Engineer: Which surface does this nanobody cover on its target, a carrier domain-containing protein from the Microgenomates group?

Target: MDQTAQSIYKRIAEIVSEVTGSELSDVTPSADLHEDLGMSEIEIAMLVSHIEDEFEILLPKREVKRMMNVFEPVRVANLVELVLEEV

Starting nanobody: QVQLQESGGGLVQAGGSLRLSCAASERTDSIYVMGWFRQAPGREREFLAQIFWSGGSTYYAESVKDRTTISRDNAKNTVYLEMNNLNADDTGIYFCAAFVRRYSSNRRRVNYWGQGTQVTVSS

Co-folded model of the target and the binder:
Amino acid sequence: MDQTAQSIYKRIAEIVSEVTGSELSDVTPSADLHEDLGMSEIEIAMLVSHIEDEFEILLPKREVKRMMNVFEPVRVANLVELVLEEV
Amino acid sequence: QVQLQESGGGLVQAGGSLRLSCAASERTDSIYVMGWFRQAPGREREFLAQIFWSGGSTYYAESVKDRTTISRDNAKNTVYLEMNNLNADDTGIYFCAAFVRRYSSNRRRVNYWGQGTQVTVSS
Repeated sequence: MDQTAQSIYKRIAEIVSEVTGSELSDVTPSADLHEDLGMSEIEIAMLVSHIEDEFEILLPKREVKRMMNVFEPVRVANLVELVLEEV
Repeated sequence: QVQLQESGGGLVQAGGSLRLSCAASERTDSIYVMGWFRQAPGREREFLAQIFWSGGSTYYAESVKDRTTISRDNAKNTVYLEMNNLNADDTGIYFCAAFVRRYSSNRRRVNYWGQGTQVTVSS
């Protein structure tokens, strides 16, 4: 993971930890928001809002909708990639 | 363990509608989301719809959202799928899925799948 991606990952992991109360060490790049982190619908909405505020971006509606589908894996690394594409 | 049983499949005429049911085994409080998928011959399993068990929020695959409804009856531990204006491309095996909380001391969750019910759309 390059230096910019690592910076984005660290900030996203902090946001996830704040939203969920999870230990920061549990928010790995491979952690799935649904199966591993157990994020609720509300927590995912909070996560999106915080990311958009932190990075001054708007995440695509399609991707936000996809994150609400609990049967589709969404890993922390996938979020890092989405943010990279929008910054 | 959650056991899921789909019903309501069979032969349906093109332009008609289907209504599927999926009964979950007795679970007191573990189901978080239920959903529907389908698998056409030679294709990958396709997400159709999901419903959050407690609040009732729904999400649909874009390709079917205009003709599909997911609903639930919490008292019967049952989720329903209604799809209108069927065509041959809707033929396949329809699966119920449940996303459940397995370990109360942590946030981990897992999926369970039904055996599937065949829907065949005739012209």

Analyst: Mostly loops, bordered by helices. The target offers acidic Glu35, Asp36, Glu41 and Glu43, exposed backbone around Gly38, and a hydrophobic patch of Met68, Val70 and Phe71. Numbering is sequential along each chain, not an antibody scheme. All structures and binding effects here are computed rather than measured, and may be mistaken.

Engineer: The binder's Arg107, in CDR3, lies against target Thr20, hydrogen-bonds to the Leu37 and Gly38 backbone, and forms a salt bridge with Glu43. Consider Arg107Lys. Does it raise, lower or preserve binding?

Analyst: Lowers it, in the prediction, and no reliable pose emerges. Lysine keeps the charge but probably cannot reproduce arginine's spread of hydrogen bonds. The starting design remains the baseline.

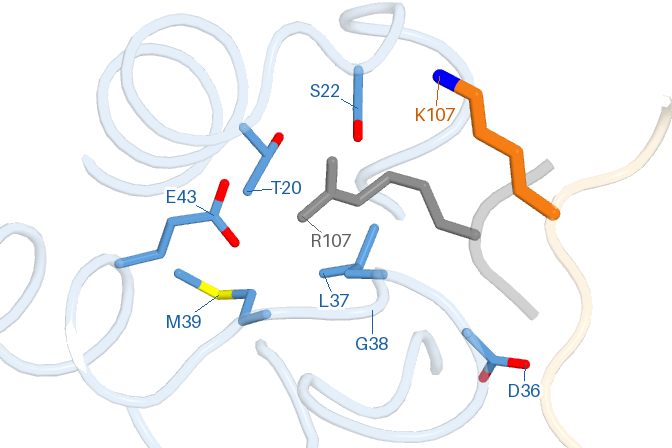
Arg107Lys near target Thr20, Leu37, Gly38 and Glu43, with the old side chain gray, the new one orange and target residues blue. Throughout, dashed lines are the polar contacts of just the one model drawn; the description keeps to bonds found in a majority of the models.

Engineer: Tyr59 in CDR2 hydrogen-bonds to target Glu41 and rests on Met68, while Arg108 in CDR3 pairs with target Asp36. Does Tyr59Ala/Arg108Phe leave affinity intact?

Analyst: No, predicted affinity drops, and the pair is discarded. The binder's placement becomes uncertain. Both substitutions remove a partner for a target acid, but this trial cannot apportion the blame.

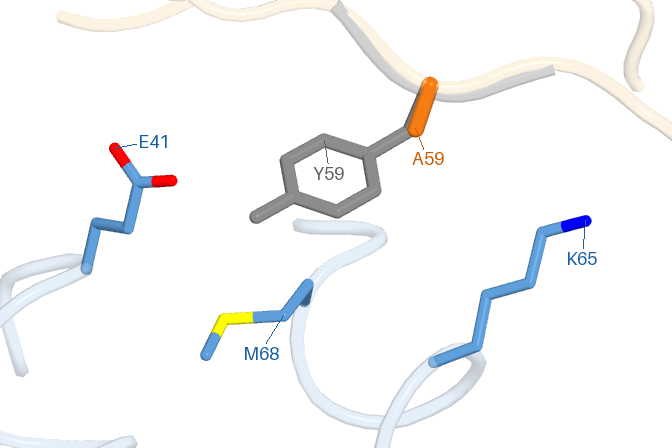
Tyr59Ala laid onto the earlier pose, with target Glu41, Lys65 and Met68.

Engineer: In CDR3, Arg109 bonds backbone to backbone with target Glu35 and also contacts Gly38; Asn111 touches target Phe71. Should I expect Arg109Ser/Asn111Thr to leave binding intact, or change it?

Analyst: Expect a change for the better, making this the baseline. Ser109 keeps the backbone bond, Thr111 still meets Phe71, and the binder's Arg101 takes up bonding to Gly38. The long side chain at 109 looks dispensable, though neither substitution earns credit alone.

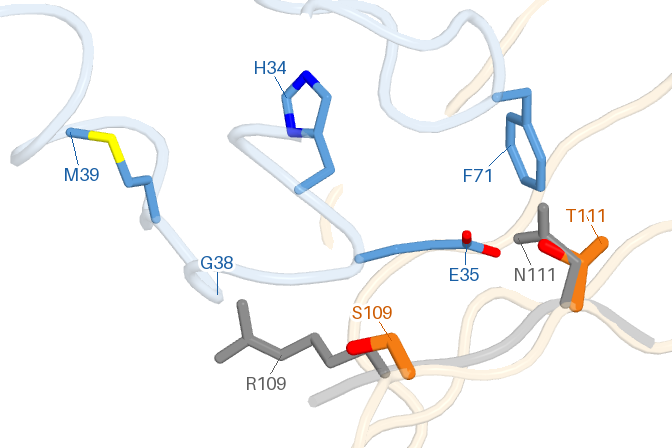
Arg109Ser/Asn111Thr with target His34, Glu35, Gly38 and Phe71.

Engineer: Tyr32 in CDR1 hydrogen-bonds to the target's Glu41 backbone. Gln50 in CDR2 bonds to the Met68 and Val70 backbone and touches Asn69 and Phe71. What is your best estimate for Tyr32His/Gln50Leu?

Analyst: It weakens binding greatly, by this estimate, leaving no dependable pose. Leucine cannot supply glutamine's side-chain hydrogen bonds, a plausible cause, although His32 may contribute. The baseline stands.

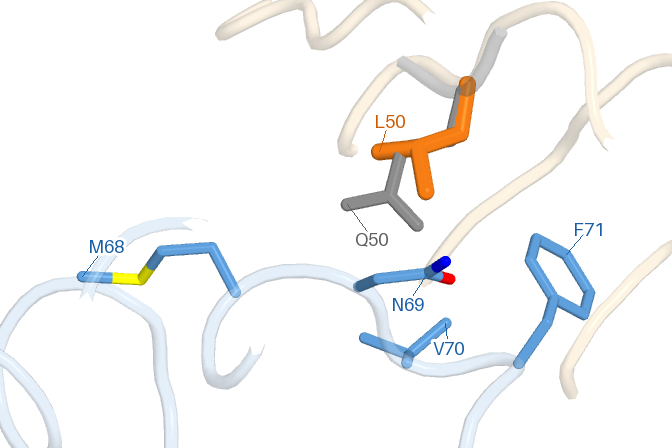
Gln50Leu laid onto the earlier pose, with target Met68, Asn69, Val70 and Phe71.

Engineer: Consider Arg108Thr, at the binder's salt bridge to target Asp36. Does it raise, lower or preserve binding?

Analyst: Roughly preserves it, as modelled. Threonine only grazes target Glu35, so the salt bridge seems to add little, perhaps because water competes for both charges. With no clear gain, the baseline keeps Arg108.

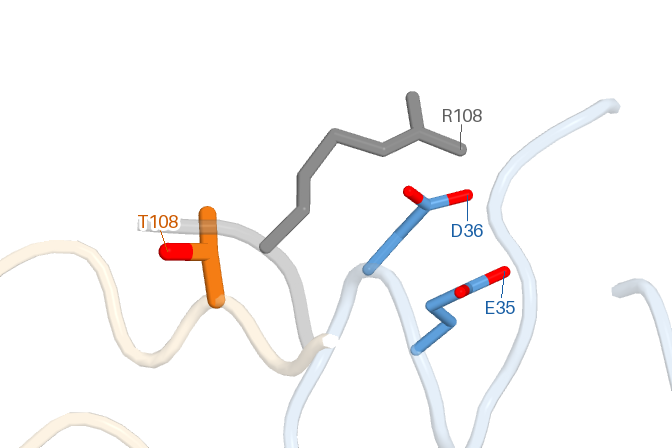
Arg108Thr with target Glu35 and Asp36.

Engineer: The binder's Tyr32 still bonds to the target's Glu41 backbone. Does Tyr32Asn leave affinity intact?

Analyst: No, predicted affinity actually increases, and Asn32 joins the baseline. It makes no persistent target contact here, so the contacts don't explain the gain. A smaller residue may let CDR1 settle more comfortably.

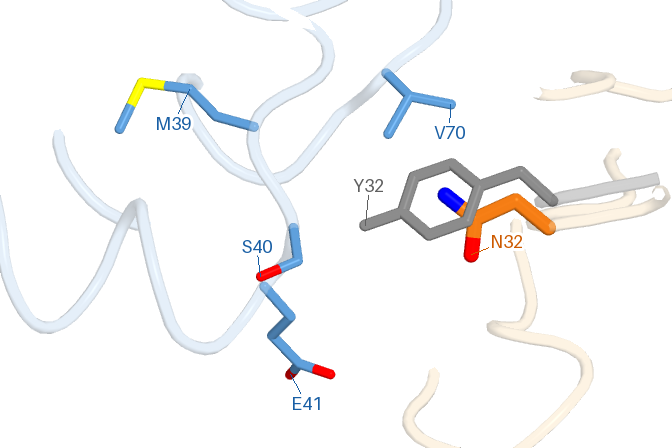
Tyr32Asn with target Met39, Ser40, Glu41 and Val70.

Engineer: Phe99 in CDR3 lies against target His34, Glu35, Val70 and Phe71. Should I expect Phe99Leu to change binding?

Analyst: Yes, for the better in the model, so it is carried forward. Leucine retains His34 and Val70. The binder's Phe47 loses touch with target Asn69, but Thr111 gains hydrogen bonds to Glu35, and Arg107 gains one to the Thr20 backbone. Trimming the ring plausibly lets CDR3 seat better.

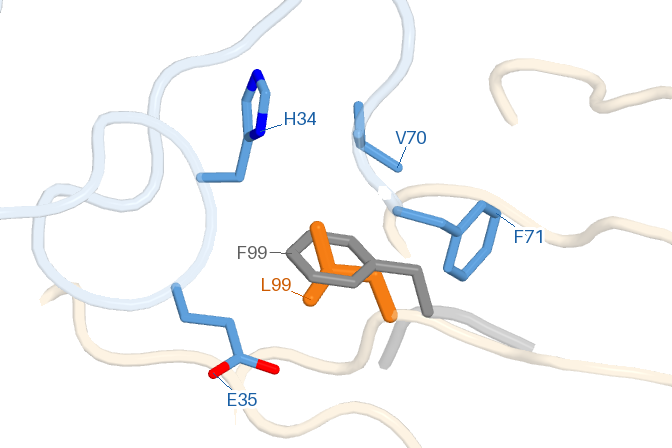
Phe99Leu with target His34, Glu35, Val70 and Phe71.

Engineer: Phe52 in CDR2 covers target Glu41 and Val70, and Arg107 ties Glu43 to the backbone of Thr20, Leu37 and Gly38. Would you estimate that Phe52Arg/Arg107Ala strengthens, weakens or preserves binding?

Analyst: Weakens it sharply, by this estimate, with no trustworthy pose. Alanine cannot maintain the polar network, and arginine puts a charge beside hydrophobic Val70. Either could be responsible, and neither is kept.

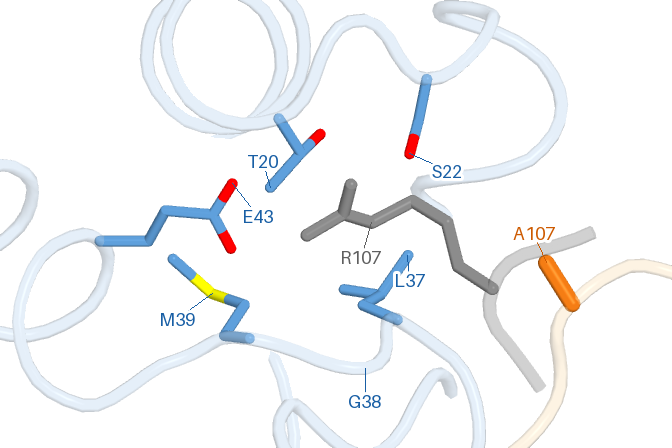
Arg107Ala laid onto the earlier pose, with target Thr20, Leu37, Gly38 and Glu43.

Engineer: Ser57 in CDR2 hydrogen-bonds to target Glu41. Consider Ser57Ile. Which way does binding go?

Analyst: Down, in the prediction, so Ser57 stays. Isoleucine leans on Glu41 but cannot hydrogen-bond to it, and added contact between Arg107 and target Gly38 doesn't compensate. The carboxylate probably prefers a hydroxyl to a hydrocarbon neighbor.

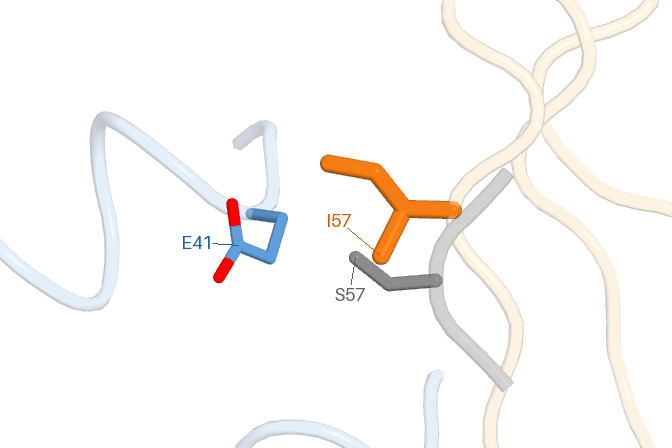
Ser57Ile with target Glu41.

Engineer: Val33 in CDR1 sits against target Val70 and Phe71. Ser109 touches target Glu35 and bonds to its backbone. Does Val33Thr/Ser109Ala leave affinity intact?

Analyst: No, computed affinity rises, and both enter the baseline. Threonine, shaped like valine, keeps the same neighbors. Alanine keeps the backbone bond while losing the other contact with Glu35. The contacts offer no clear reason, and the two effects can't be separated.

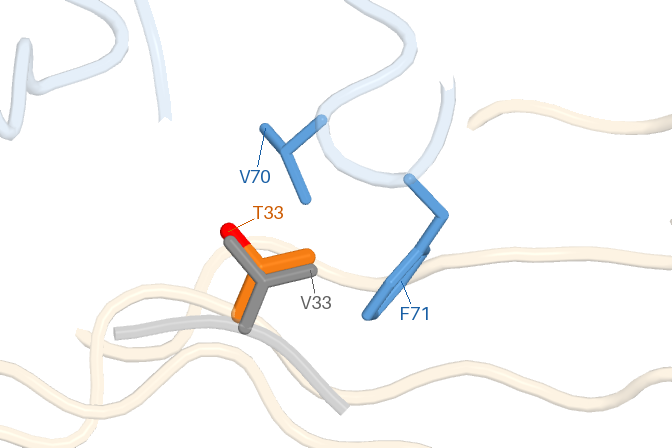
Val33Thr with target Val70 and Phe71.

Engineer: In this baseline, Asn32 hydrogen-bonds to the target's Met39 backbone. Should I expect Asn32Tyr to leave binding intact, or change it?

Analyst: Expect a large change for the worse, so Asn32 stays. Tyrosine lies along Met39 and Ser40 and bonds to their backbone, while Arg101 bonds to target Gly38. Those extra contacts don't explain the loss, but both directions of this swap favor asparagine, perhaps because the ring strains the fit.

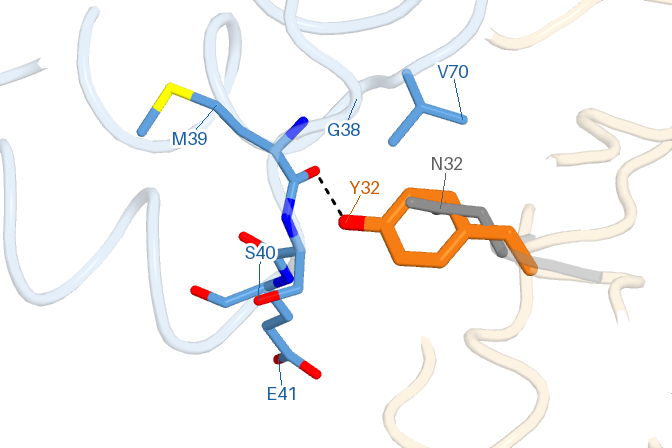
Asn32Tyr with target Gly38, Met39, Ser40 and Glu41.

Engineer: The binder's Gly35, in CDR1, only brushes target Phe71, and Phe52 now covers Glu41, Met68 and Val70. What is your estimate for Gly35Glu/Phe52Tyr?

Analyst: Much weaker binding, by this estimate, and no convincing pose. Glutamate may force bulk and charge against Phe71, while tyrosine's hydroxyl may lack room or a partner. The cause is unresolved, and the baseline holds.

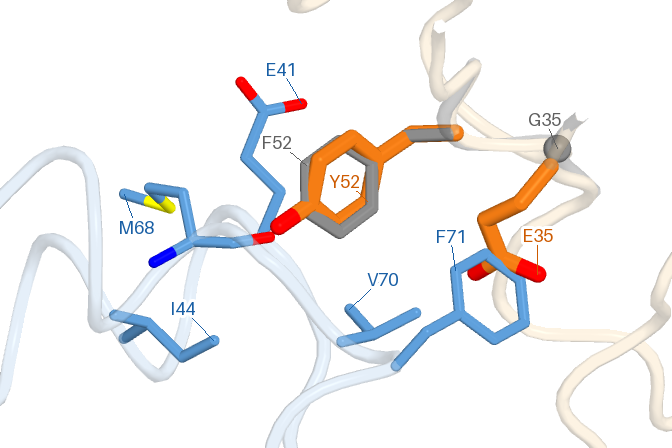
Gly35Glu/Phe52Tyr laid onto the earlier pose, with target Glu41, Met68, Val70 and Phe71.

Engineer: Ala109 contacts the target through its backbone bond with Glu35. Consider Ala109Val. Does it raise, lower or preserve binding?

Analyst: Lowers it greatly, as predicted, so alanine remains. Valine keeps that bond and presses on Glu35, and Leu99 reaches target Phe71, but Thr111 loses its backbone bond to Glu35. Arginine and serine were accommodated earlier, so branching next to the backbone is a likelier problem than size alone.

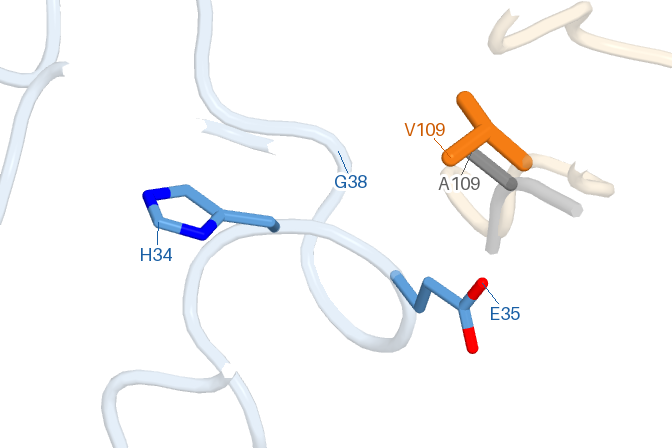
Ala109Val with target His34, Glu35 and Gly38.

Engineer: Leu99 touches target His34 and Val70. Thr111 bonds to Glu35 through both backbone and side chain, and rests on Phe71. Does Leu99Phe/Thr111Ser leave affinity intact?

Analyst: No, modelled affinity falls steeply, and the pair is dropped. Phe99 regains Glu35 and Phe71, but Ser111 scarcely reaches either, and the binder's Thr33 loses Phe71. The ring may displace its neighbors, consistent with the earlier preference for leucine, though losing threonine's methyl could matter too.

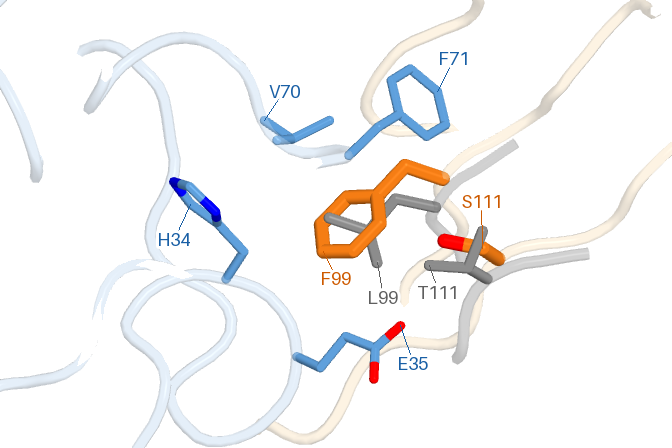
Leu99Phe/Thr111Ser with target His34, Glu35, Val70 and Phe71.

Engineer: With Ser57 bonded to target Glu41, and Leu99 against His34 and Val70, should I expect Ser57Lys/Leu99Ile to change binding?

Analyst: Yes, much for the worse in the prediction, and the pose is uncertain. Lysine complements Glu41 in charge but may be too long for serine's place, and isoleucine branches earlier than leucine. Either might spoil the fit, so the baseline is unchanged.

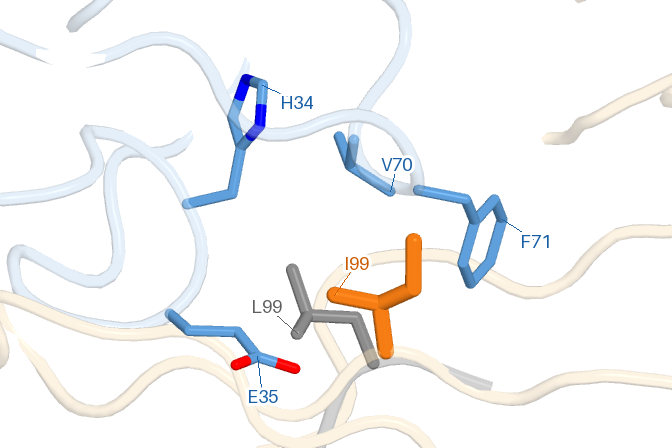
Leu99Ile laid onto the earlier pose, with target His34, Glu35, Val70 and Phe71.

Engineer: Asn32 bonds to the target's Met39 backbone, while Arg107 engages Thr20, Leu37, Gly38 and Glu43. By your estimate, does Asn32Tyr/Arg107Lys strengthen, weaken or preserve binding?

Analyst: Weakens it greatly, by this estimate, and neither is adopted. Tyr32 bonds to the Met39 and Glu41 backbone, and Arg101 to Gly38. Lys107 keeps the Glu43 salt bridge and Thr20 bond but loses the bonds to Leu37 and Gly38, suggesting that charge is only part of arginine's job. Each substitution also fared poorly alone.

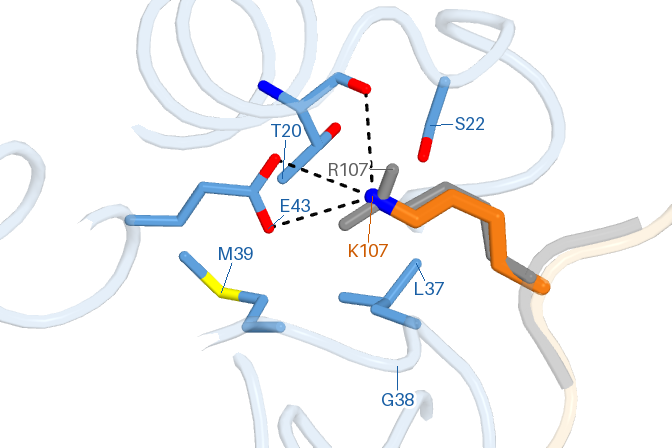
Arg107Lys with target Thr20, Leu37, Gly38 and Glu43.

Engineer: Thr33 meets target Val70 and Phe71, and Phe52 lies over Glu41, Met68 and Val70. Consider Thr33Val/Phe52Arg. What happens to binding?

Analyst: It is predicted to fall sharply, with no settled pose, so the baseline stays. Earlier baselines accommodated Val33, whereas both variants carrying Arg52 lose their pose. That casts suspicion on a charge over the hydrophobic patch, although Arg52 is never tested alone.

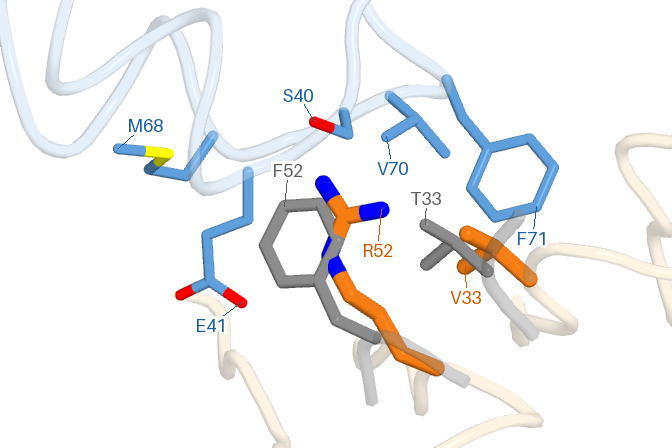
Thr33Val/Phe52Arg with target Glu41, Met68, Val70 and Phe71.

Engineer: Does Thr33Asn, at that same contact with target Val70 and Phe71, leave affinity intact?

Analyst: No, predicted affinity drops a long way, and Thr33 stays. Asparagine touches the same residues, and Gln50 picks up target Asn69, so the contacts alone don't explain it. An amide probably suits this nonpolar spot less well than the compact, branched shape of threonine or valine.

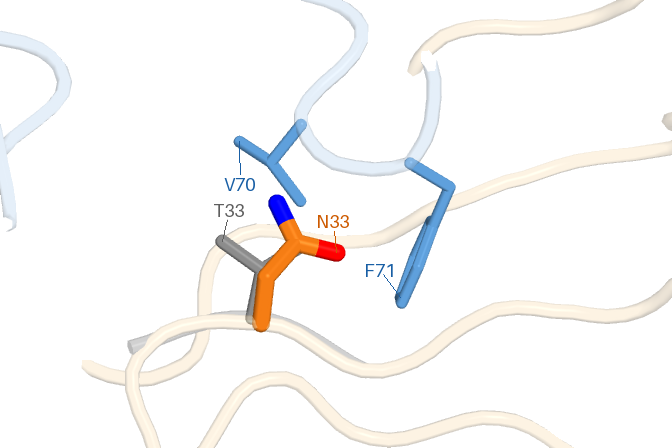
Thr33Asn with target Val70 and Phe71.

Engineer: Which design is best overall?

Analyst: The one carrying Tyr32Asn/Val33Thr/Phe99Leu/Arg109Ala/Asn111Thr. It is predicted to bind far better than the start, with a confidently modelled interface.

Final nanobody: QVQLQESGGGLVQAGGSLRLSCAASERTDSINTMGWFRQAPGREREFLAQIFWSGGSTYYAESVKDRTTISRDNAKNTVYLEMNNLNADDTGIYFCAALVRRYSSNRRAVTYWGQGTQVTVSS

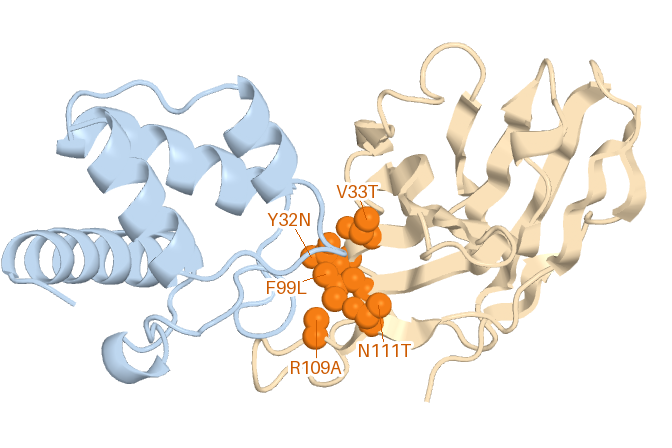
The final complex, with the target pale blue, the binder pale orange and side chains that differ from the start as orange spheres.

Engineer: What does this target want from a binder?

Analyst: Around the target's Met68, Val70 and Phe71, the predictions favor closely fitting, uncharged side chains: the binder's Thr33, Leu99 and Phe52, supported by Phe37 and Ala97, with Gln50 bonding to the target's backbone. The evidence for Gln50 and Phe52 comes only from paired substitutions.

On the acidic side, they favor well-placed hydrogen bonds: Arg107 linking target Glu43 with the nearby backbone, the hydroxyls of Ser57 and Tyr59 at Glu41, and Ala109 and Thr111 at Glu35. Small, polar Asn32 suits the edge by target Met39. The binder's Glu62 pairs with target Lys65 but is untested, while the Arg108 salt bridge appears optional.

The predictions argue against rings at binder positions 32 and 99, asparagine at 33, isoleucine at 57, lysine at 107, valine at 109 and, less certainly, charge at 35 or 52. Extra contacts often accompany weaker predicted binding here, so a good fit appears to matter more than added bulk.